Researcher: The target is 3-oxoadipate enol-lactonase 2 from Bacillaceae: MYYKTLTSPNSTEWVVFFHGFGGNSSIFYKQLKAFRSEYNLLLLDLPGHGKSPYPKGVDLFEYSAEKTMEILKQLNIKTAHFVGVSLGTIIMQEIALRKPTIIKSMVLGGATPKLKKWGEFLCRLSVFYPLRKTLPHMVPYRIFARVLLPKKNHSDSRKAFIKEAYKLSKETYLSWVLAGLNGYTTYDRLKETKNKIPKLYISGSEDHMFLQNTEVYANQEENAAMEIIPKCGHVCNIEESDRFNTLSISFMKKIDKISITA

The starting binder is a nanobody, numbered sequentially along its chain: EVQLQASGGGLVQPGGSLRLSCAASGIIFSKANTSWYRQAPGKQREVVATIHSFGLIEYQDSVEGRFTISRDMAKNTVYLQMNSLKPEDTAVYFCNARSGFSSYEDYWGQGTQVTVSS

Where does it sit?

Modeller: Against the target strand running from Ala224 to Ile228 and its neighbouring helices. The binder's Asn33 in CDR1 and His52 in CDR2 hydrogen-bond to target Glu227. Phe54 in CDR2 occupies a largely hydrophobic patch on one side of the strand, while Phe101 in CDR3 lies against target Met226. These structures and all the binding effects are predictions and may be mistaken.

Researcher: In the binder, Leu56 rests on target Ser250, and Tyr104 has no lasting contact. Is Leu56→Asp/Tyr104→Ile predicted to be the better binder?

Modeller: No, predicted far worse, with no reliable bound structure. A carboxylate may be poorly suited to the edge of the hydrophobic patch, but either change could be responsible. The starting design remains our reference.

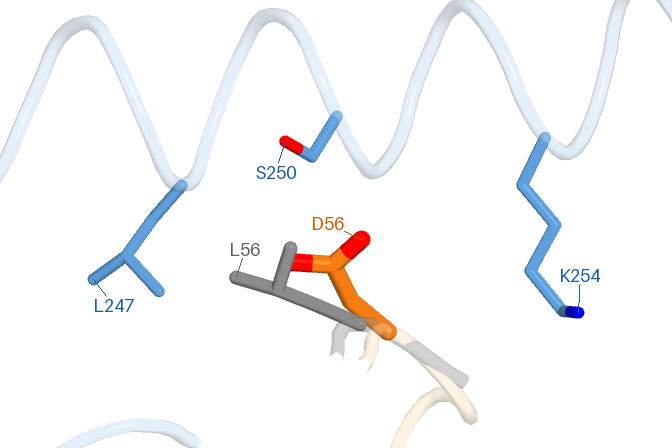
Leu56→Asp near target Leu247, Ser250 and Lys254, with the old side chain gray, the new one orange and target residues blue. Throughout, dashed lines are the polar contacts of just the one model drawn; a bond that most other predictions lack is treated as absent in the text.

Researcher: Binder His52 lies against target Glu227 as well as hydrogen-bonding to it. Should I prioritize His52→Tyr?

Modeller: No, deprioritize it; predicted binding falls sharply, and the binder cannot be placed with confidence. The longer tyrosine probably cannot reproduce histidine's fit against that carboxylate.

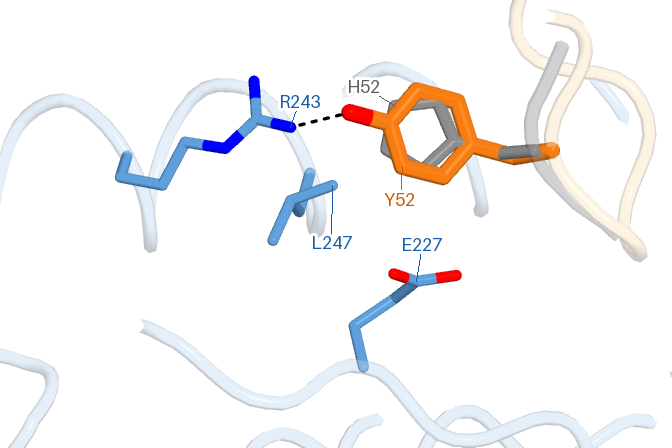
His52→Tyr beside target Glu227, Arg243 and Leu247.

Researcher: Binder Ser53 grazes target Ala225, while Phe54 nestles among target Leu200, Ala225, Glu227, Leu247, Ser250 and Phe251. Does Ser53→Asp/Phe54→Tyr undermine what the reference does well?

Modeller: Yes, it severely undermines predicted binding, and no dependable pose emerges. Aspartate could be repelled by target Glu227, or the tyrosine hydroxyl could be costly to bury; this pair cannot distinguish the two.

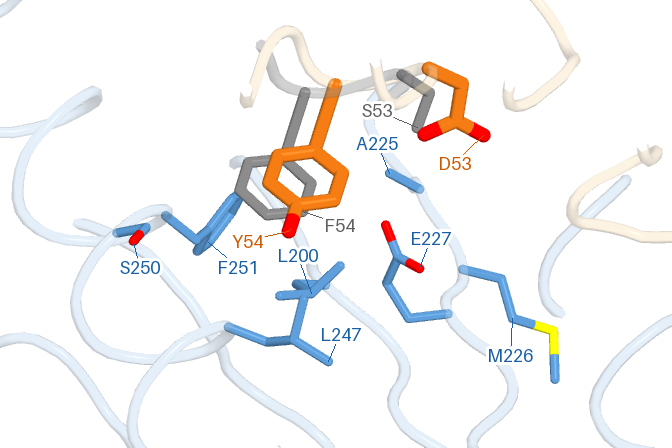
Ser53→Asp/Phe54→Tyr among target residues including Leu200, Ala225, Glu227 and Phe251.

Researcher: Returning to binder Leu56, which contacts target Ser250, is binding gained or reduced with Leu56→Met?

Modeller: Gained, in the prediction. Met56 keeps the Ser250 contact and also reaches target Leu247. Its longer, flexible, nonpolar side chain probably covers this helix more fully. This variant becomes the reference.

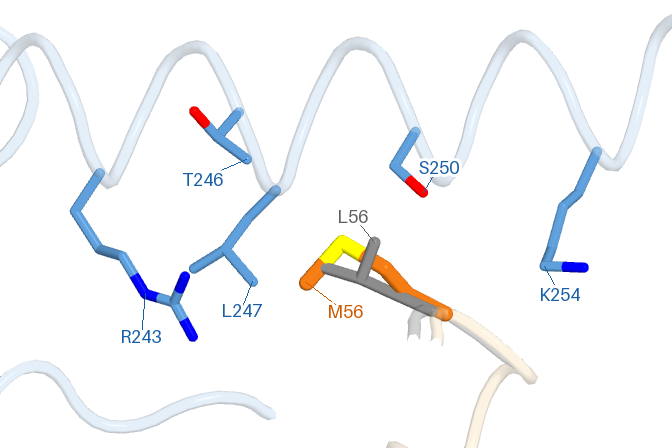
Leu56→Met beside target Arg243, Thr246, Leu247, Ser250 and Lys254.

Researcher: Binder Phe101 now contacts target Ala218, Asn219, Ala224, Ala225 and Met226, while Tyr104 still has no stable partner. How does Phe101→Pro/Tyr104→Lys alter the interaction?

Modeller: The predicted interaction is diminished. Pro101 meets target Glu215 and Ile228 instead, and Lys104 finds no lasting contact. Binder Ser103 loses a backbone hydrogen bond to Glu215, although binder Lys31 gains bonds to the backbone of target Glu221 and Ala224. Those may not compensate for the lost aromatic packing, though neither change is isolated.

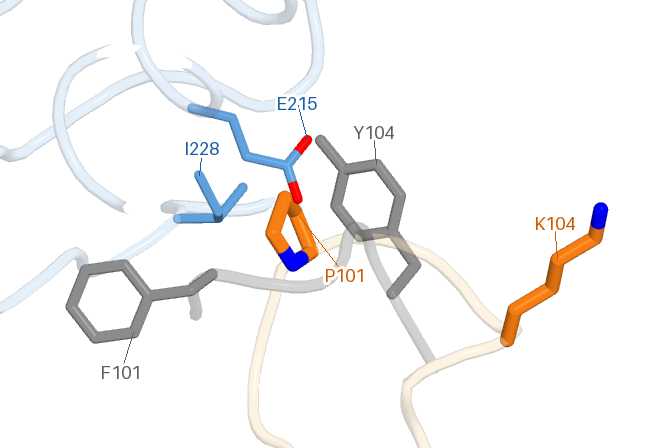
Phe101→Pro/Tyr104→Lys with target Glu215 and Ile228, the old binder superimposed on the new pose.

Researcher: Binder Ser53 only brushes target Ala225. Should Ser53→Thr bind worse than the reference?

Modeller: Yes, it is expected to bind far worse. Thr53 still hardly touches Ala225, but binder Phe54 loses its contact with that residue, and binder Ser103 loses its backbone bond to target Glu215. The extra methyl group may disturb how the loops settle against the target.

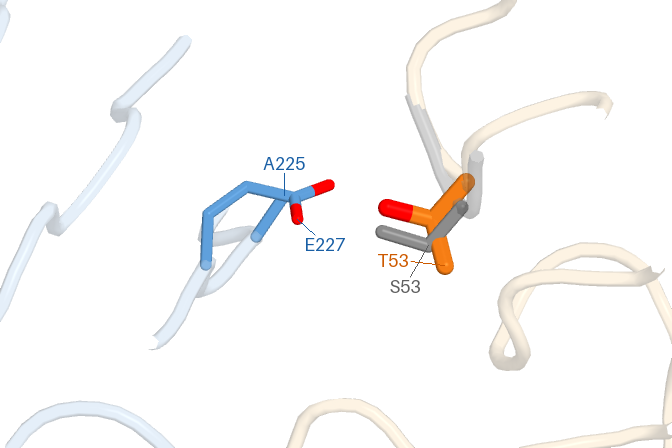
Ser53→Thr near target Ala225 and Glu227.

Researcher: Binder Glu58 forms a salt bridge with target Arg243, and Tyr104 makes no steady contact. Is Glu58→Asp/Tyr104→His predicted to be the better binder?

Modeller: No, predicted worse. Asp58 keeps the salt bridge, His104 has no regular partner, and binder His52 even gains a hydrogen bond to Arg243. The contacts do not explain the decline.

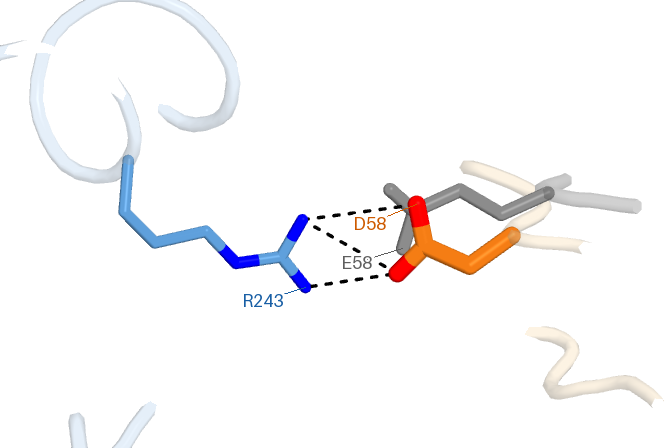
Glu58→Asp with target Arg243.

Researcher: Binder Ser103 hydrogen-bonds through its backbone to target Glu215, while Asp106 has no persistent contact. Should I prioritize Ser103→Tyr/Asp106→Gln?

Modeller: Yes, prioritize it; predicted binding rises. Tyr103 retains the backbone bond and adds packing against target Ser205 and Ile228. Gln106 stays unengaged, and binder Gly55 loses its backbone hydrogen bond to target Lys254. The ring's extra coverage is a plausible reason, although removing the charge at 106 may also contribute. Both changes join Met56 in the reference.

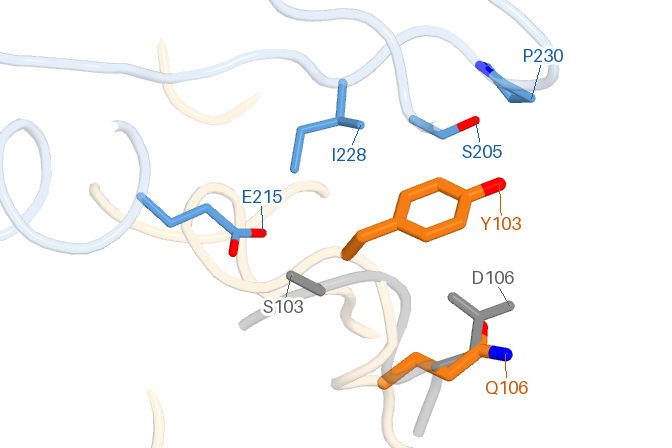
Ser103→Tyr/Asp106→Gln with target Ser205, Glu215, Ile228 and Pro230.

Researcher: Binder Gly55 now just skims target Lys254, and Tyr103 engages target Ser205, Glu215 and Ile228. Does Gly55→Asp/Tyr103→Thr undermine the reference?

Modeller: Yes, predicted binding suffers greatly. Asp55 leans on Lys254 without forming a salt bridge. Thr103 keeps the Glu215 bond and Ile228 contact but misses Ser205, and binder Phe54 loses target Leu247. Replacing glycine may distort CDR2, and the smaller side chain at 103 may cover too little surface.

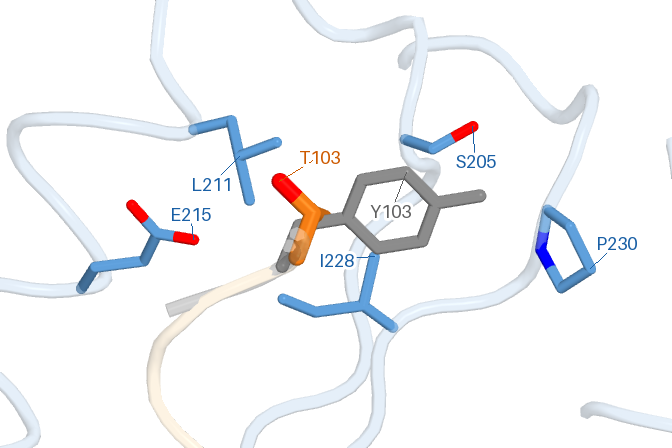
Tyr103→Thr near target Ser205, Leu211, Glu215, Ile228 and Pro230.

Researcher: Binder Asn33 hydrogen-bonds to target Glu227, and Tyr103 has the partners just described. Is binding gained or reduced with Asn33→Gly/Tyr103→Asp?

Modeller: Greatly reduced, by prediction. Neither new residue holds a contact, and the binder shifts. Its Met56 loses target Leu247, and its Phe101 loses target Ala218 and Ala225, while its Lys31 gains hydrogen bonds to the backbone of target Glu221, Glu222 and Ala224. Removing a partner for Glu227 and introducing an acid near target Glu215 could each destabilize the original arrangement.

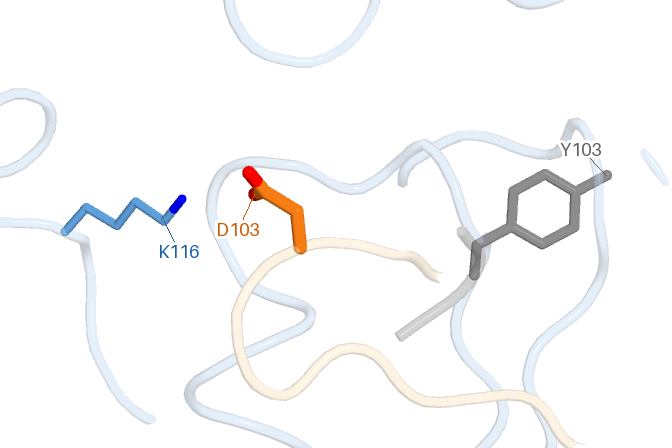
Tyr103→Asp with target Lys116, the old binder superimposed on the new pose.

Researcher: Binder Gly55 lightly touches target Lys254, and Phe101 covers target Ala218, Asn219, Ala225 and Met226. How does Gly55→Leu/Phe101→Ile alter the interaction?

Modeller: The modelled interaction is strongly diminished. Leu55 still only grazes Lys254. Ile101 contacts target Glu215 and Asn219 but no longer packs against the strand, and binder Met56 loses target Leu247. A branched side chain may be a poor substitute for the flat ring, though losing glycine could matter too.

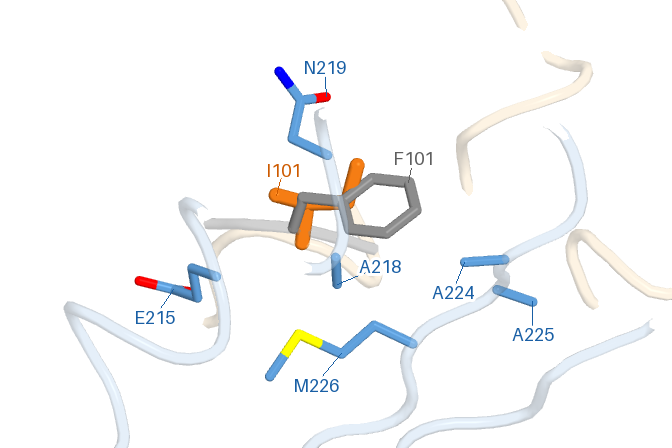
Phe101→Ile among target residues including Glu215, Ala218, Asn219, Ala225 and Met226.

Researcher: Glu58→Met/Phe101→Trp replaces the binder's partner for target Arg243 and that same ring beside target Met226. Should it bind worse than the reference?

Modeller: Yes, far worse in the prediction, with no trustworthy pose from which to read contacts. Methionine cannot form the salt bridge, and tryptophan may be too large for the site, but their effects cannot be separated.

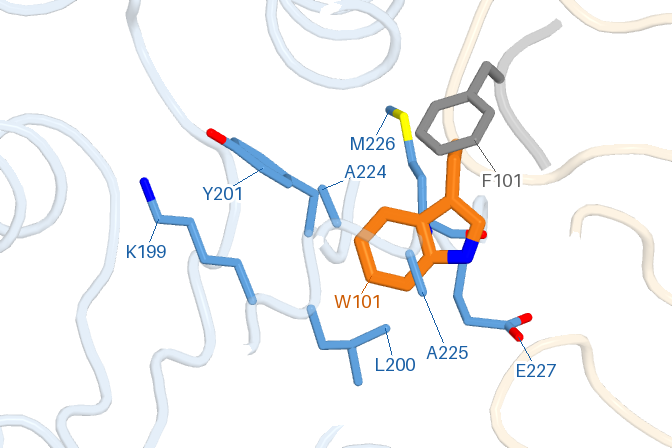
Phe101→Trp laid onto the earlier design's pose, near target residues including Leu200, Ala225 and Met226.

Researcher: Binder Gly100 makes glancing contact with target Met226 and Ile228, and Tyr104 has no steady partner. Is Gly100→Ser/Tyr104→Gly predicted to be the better binder?

Modeller: Yes, predicted better. Ser100 touches the same residues just as lightly, and Gly104 makes no lasting contact. Elsewhere, binder Lys31 gains hydrogen bonds to the backbone and side chain of target Asn219. The benefit may be indirect, through altered loop shape, and cannot be assigned to either change alone. Both enter the reference.

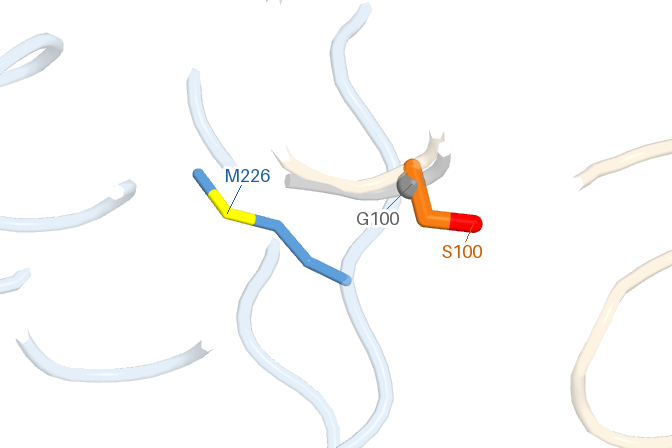
Gly100→Ser beside target Met226.

Researcher: Binder Phe54 still sits among target Leu200, Ala225, Glu227, Leu247, Ser250 and Phe251. Should I prioritize Phe54→Trp?

Modeller: No particular reason; predicted binding is about the same. Trp54 keeps most of the packing, loses Leu247, and hydrogen-bonds to Glu227 instead of packing against it. The gain and losses may roughly cancel, and the reference keeps Phe54.

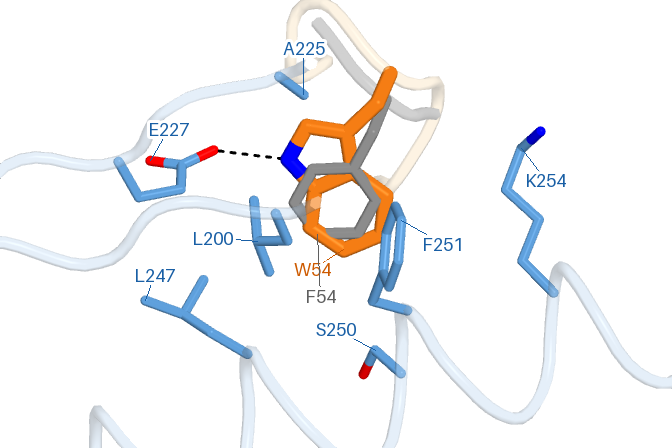
Phe54→Trp among target residues including Leu200, Glu227, Leu247 and Phe251.

Researcher: Which design comes out best overall?

Modeller: The one carrying Leu56→Met/Gly100→Ser/Ser103→Tyr/Tyr104→Gly/Asp106→Gln. It is predicted to bind far better than the starting design, with a confidently modelled interface. Its sequence is: EVQLQASGGGLVQPGGSLRLSCAASGIIFSKANTSWYRQAPGKQREVVATIHSFGMIEYQDSVEGRFTISRDMAKNTVYLQMNSLKPEDTAVYFCNARSSFSYGEQYWGQGTQVTVSS

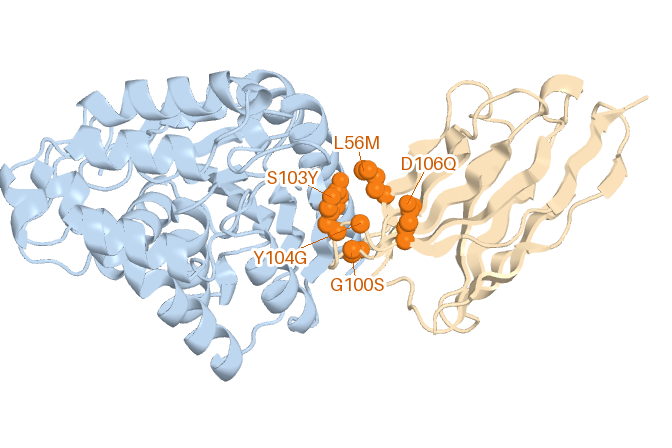
The final complex, with the target pale blue, the binder pale orange and side chains that differ from the start as orange spheres.

Researcher: What does this target want from a binder?

Modeller: The predictions favor hydrophobic packing around a polar anchor at target Glu227, held by binder Asn33 and His52. They favor phenylalanine or tryptophan at binder position 54 against target Leu200 and Phe251, flexible methionine at 56 reaching target Leu247, and glutamate at 58 facing target Arg243. In CDR3, they favor Phe101 across target Ala218 and Met226, and Tyr103 against target Ser205 and Ile228 with its backbone bonded to Glu215. Tyr103 is supported together with Gln106, and Ser100 together with Gly104, a pair that may help binder Lys31 reach target Asn219.

The clearest things to avoid in the binder are tyrosine at 52 and threonine at 53. With less certainty, because the changes come in pairs, the predictions also disfavor replacing Asn33, Gly55 or Phe101, and placing aspartate at 53, 55, 56 or 103.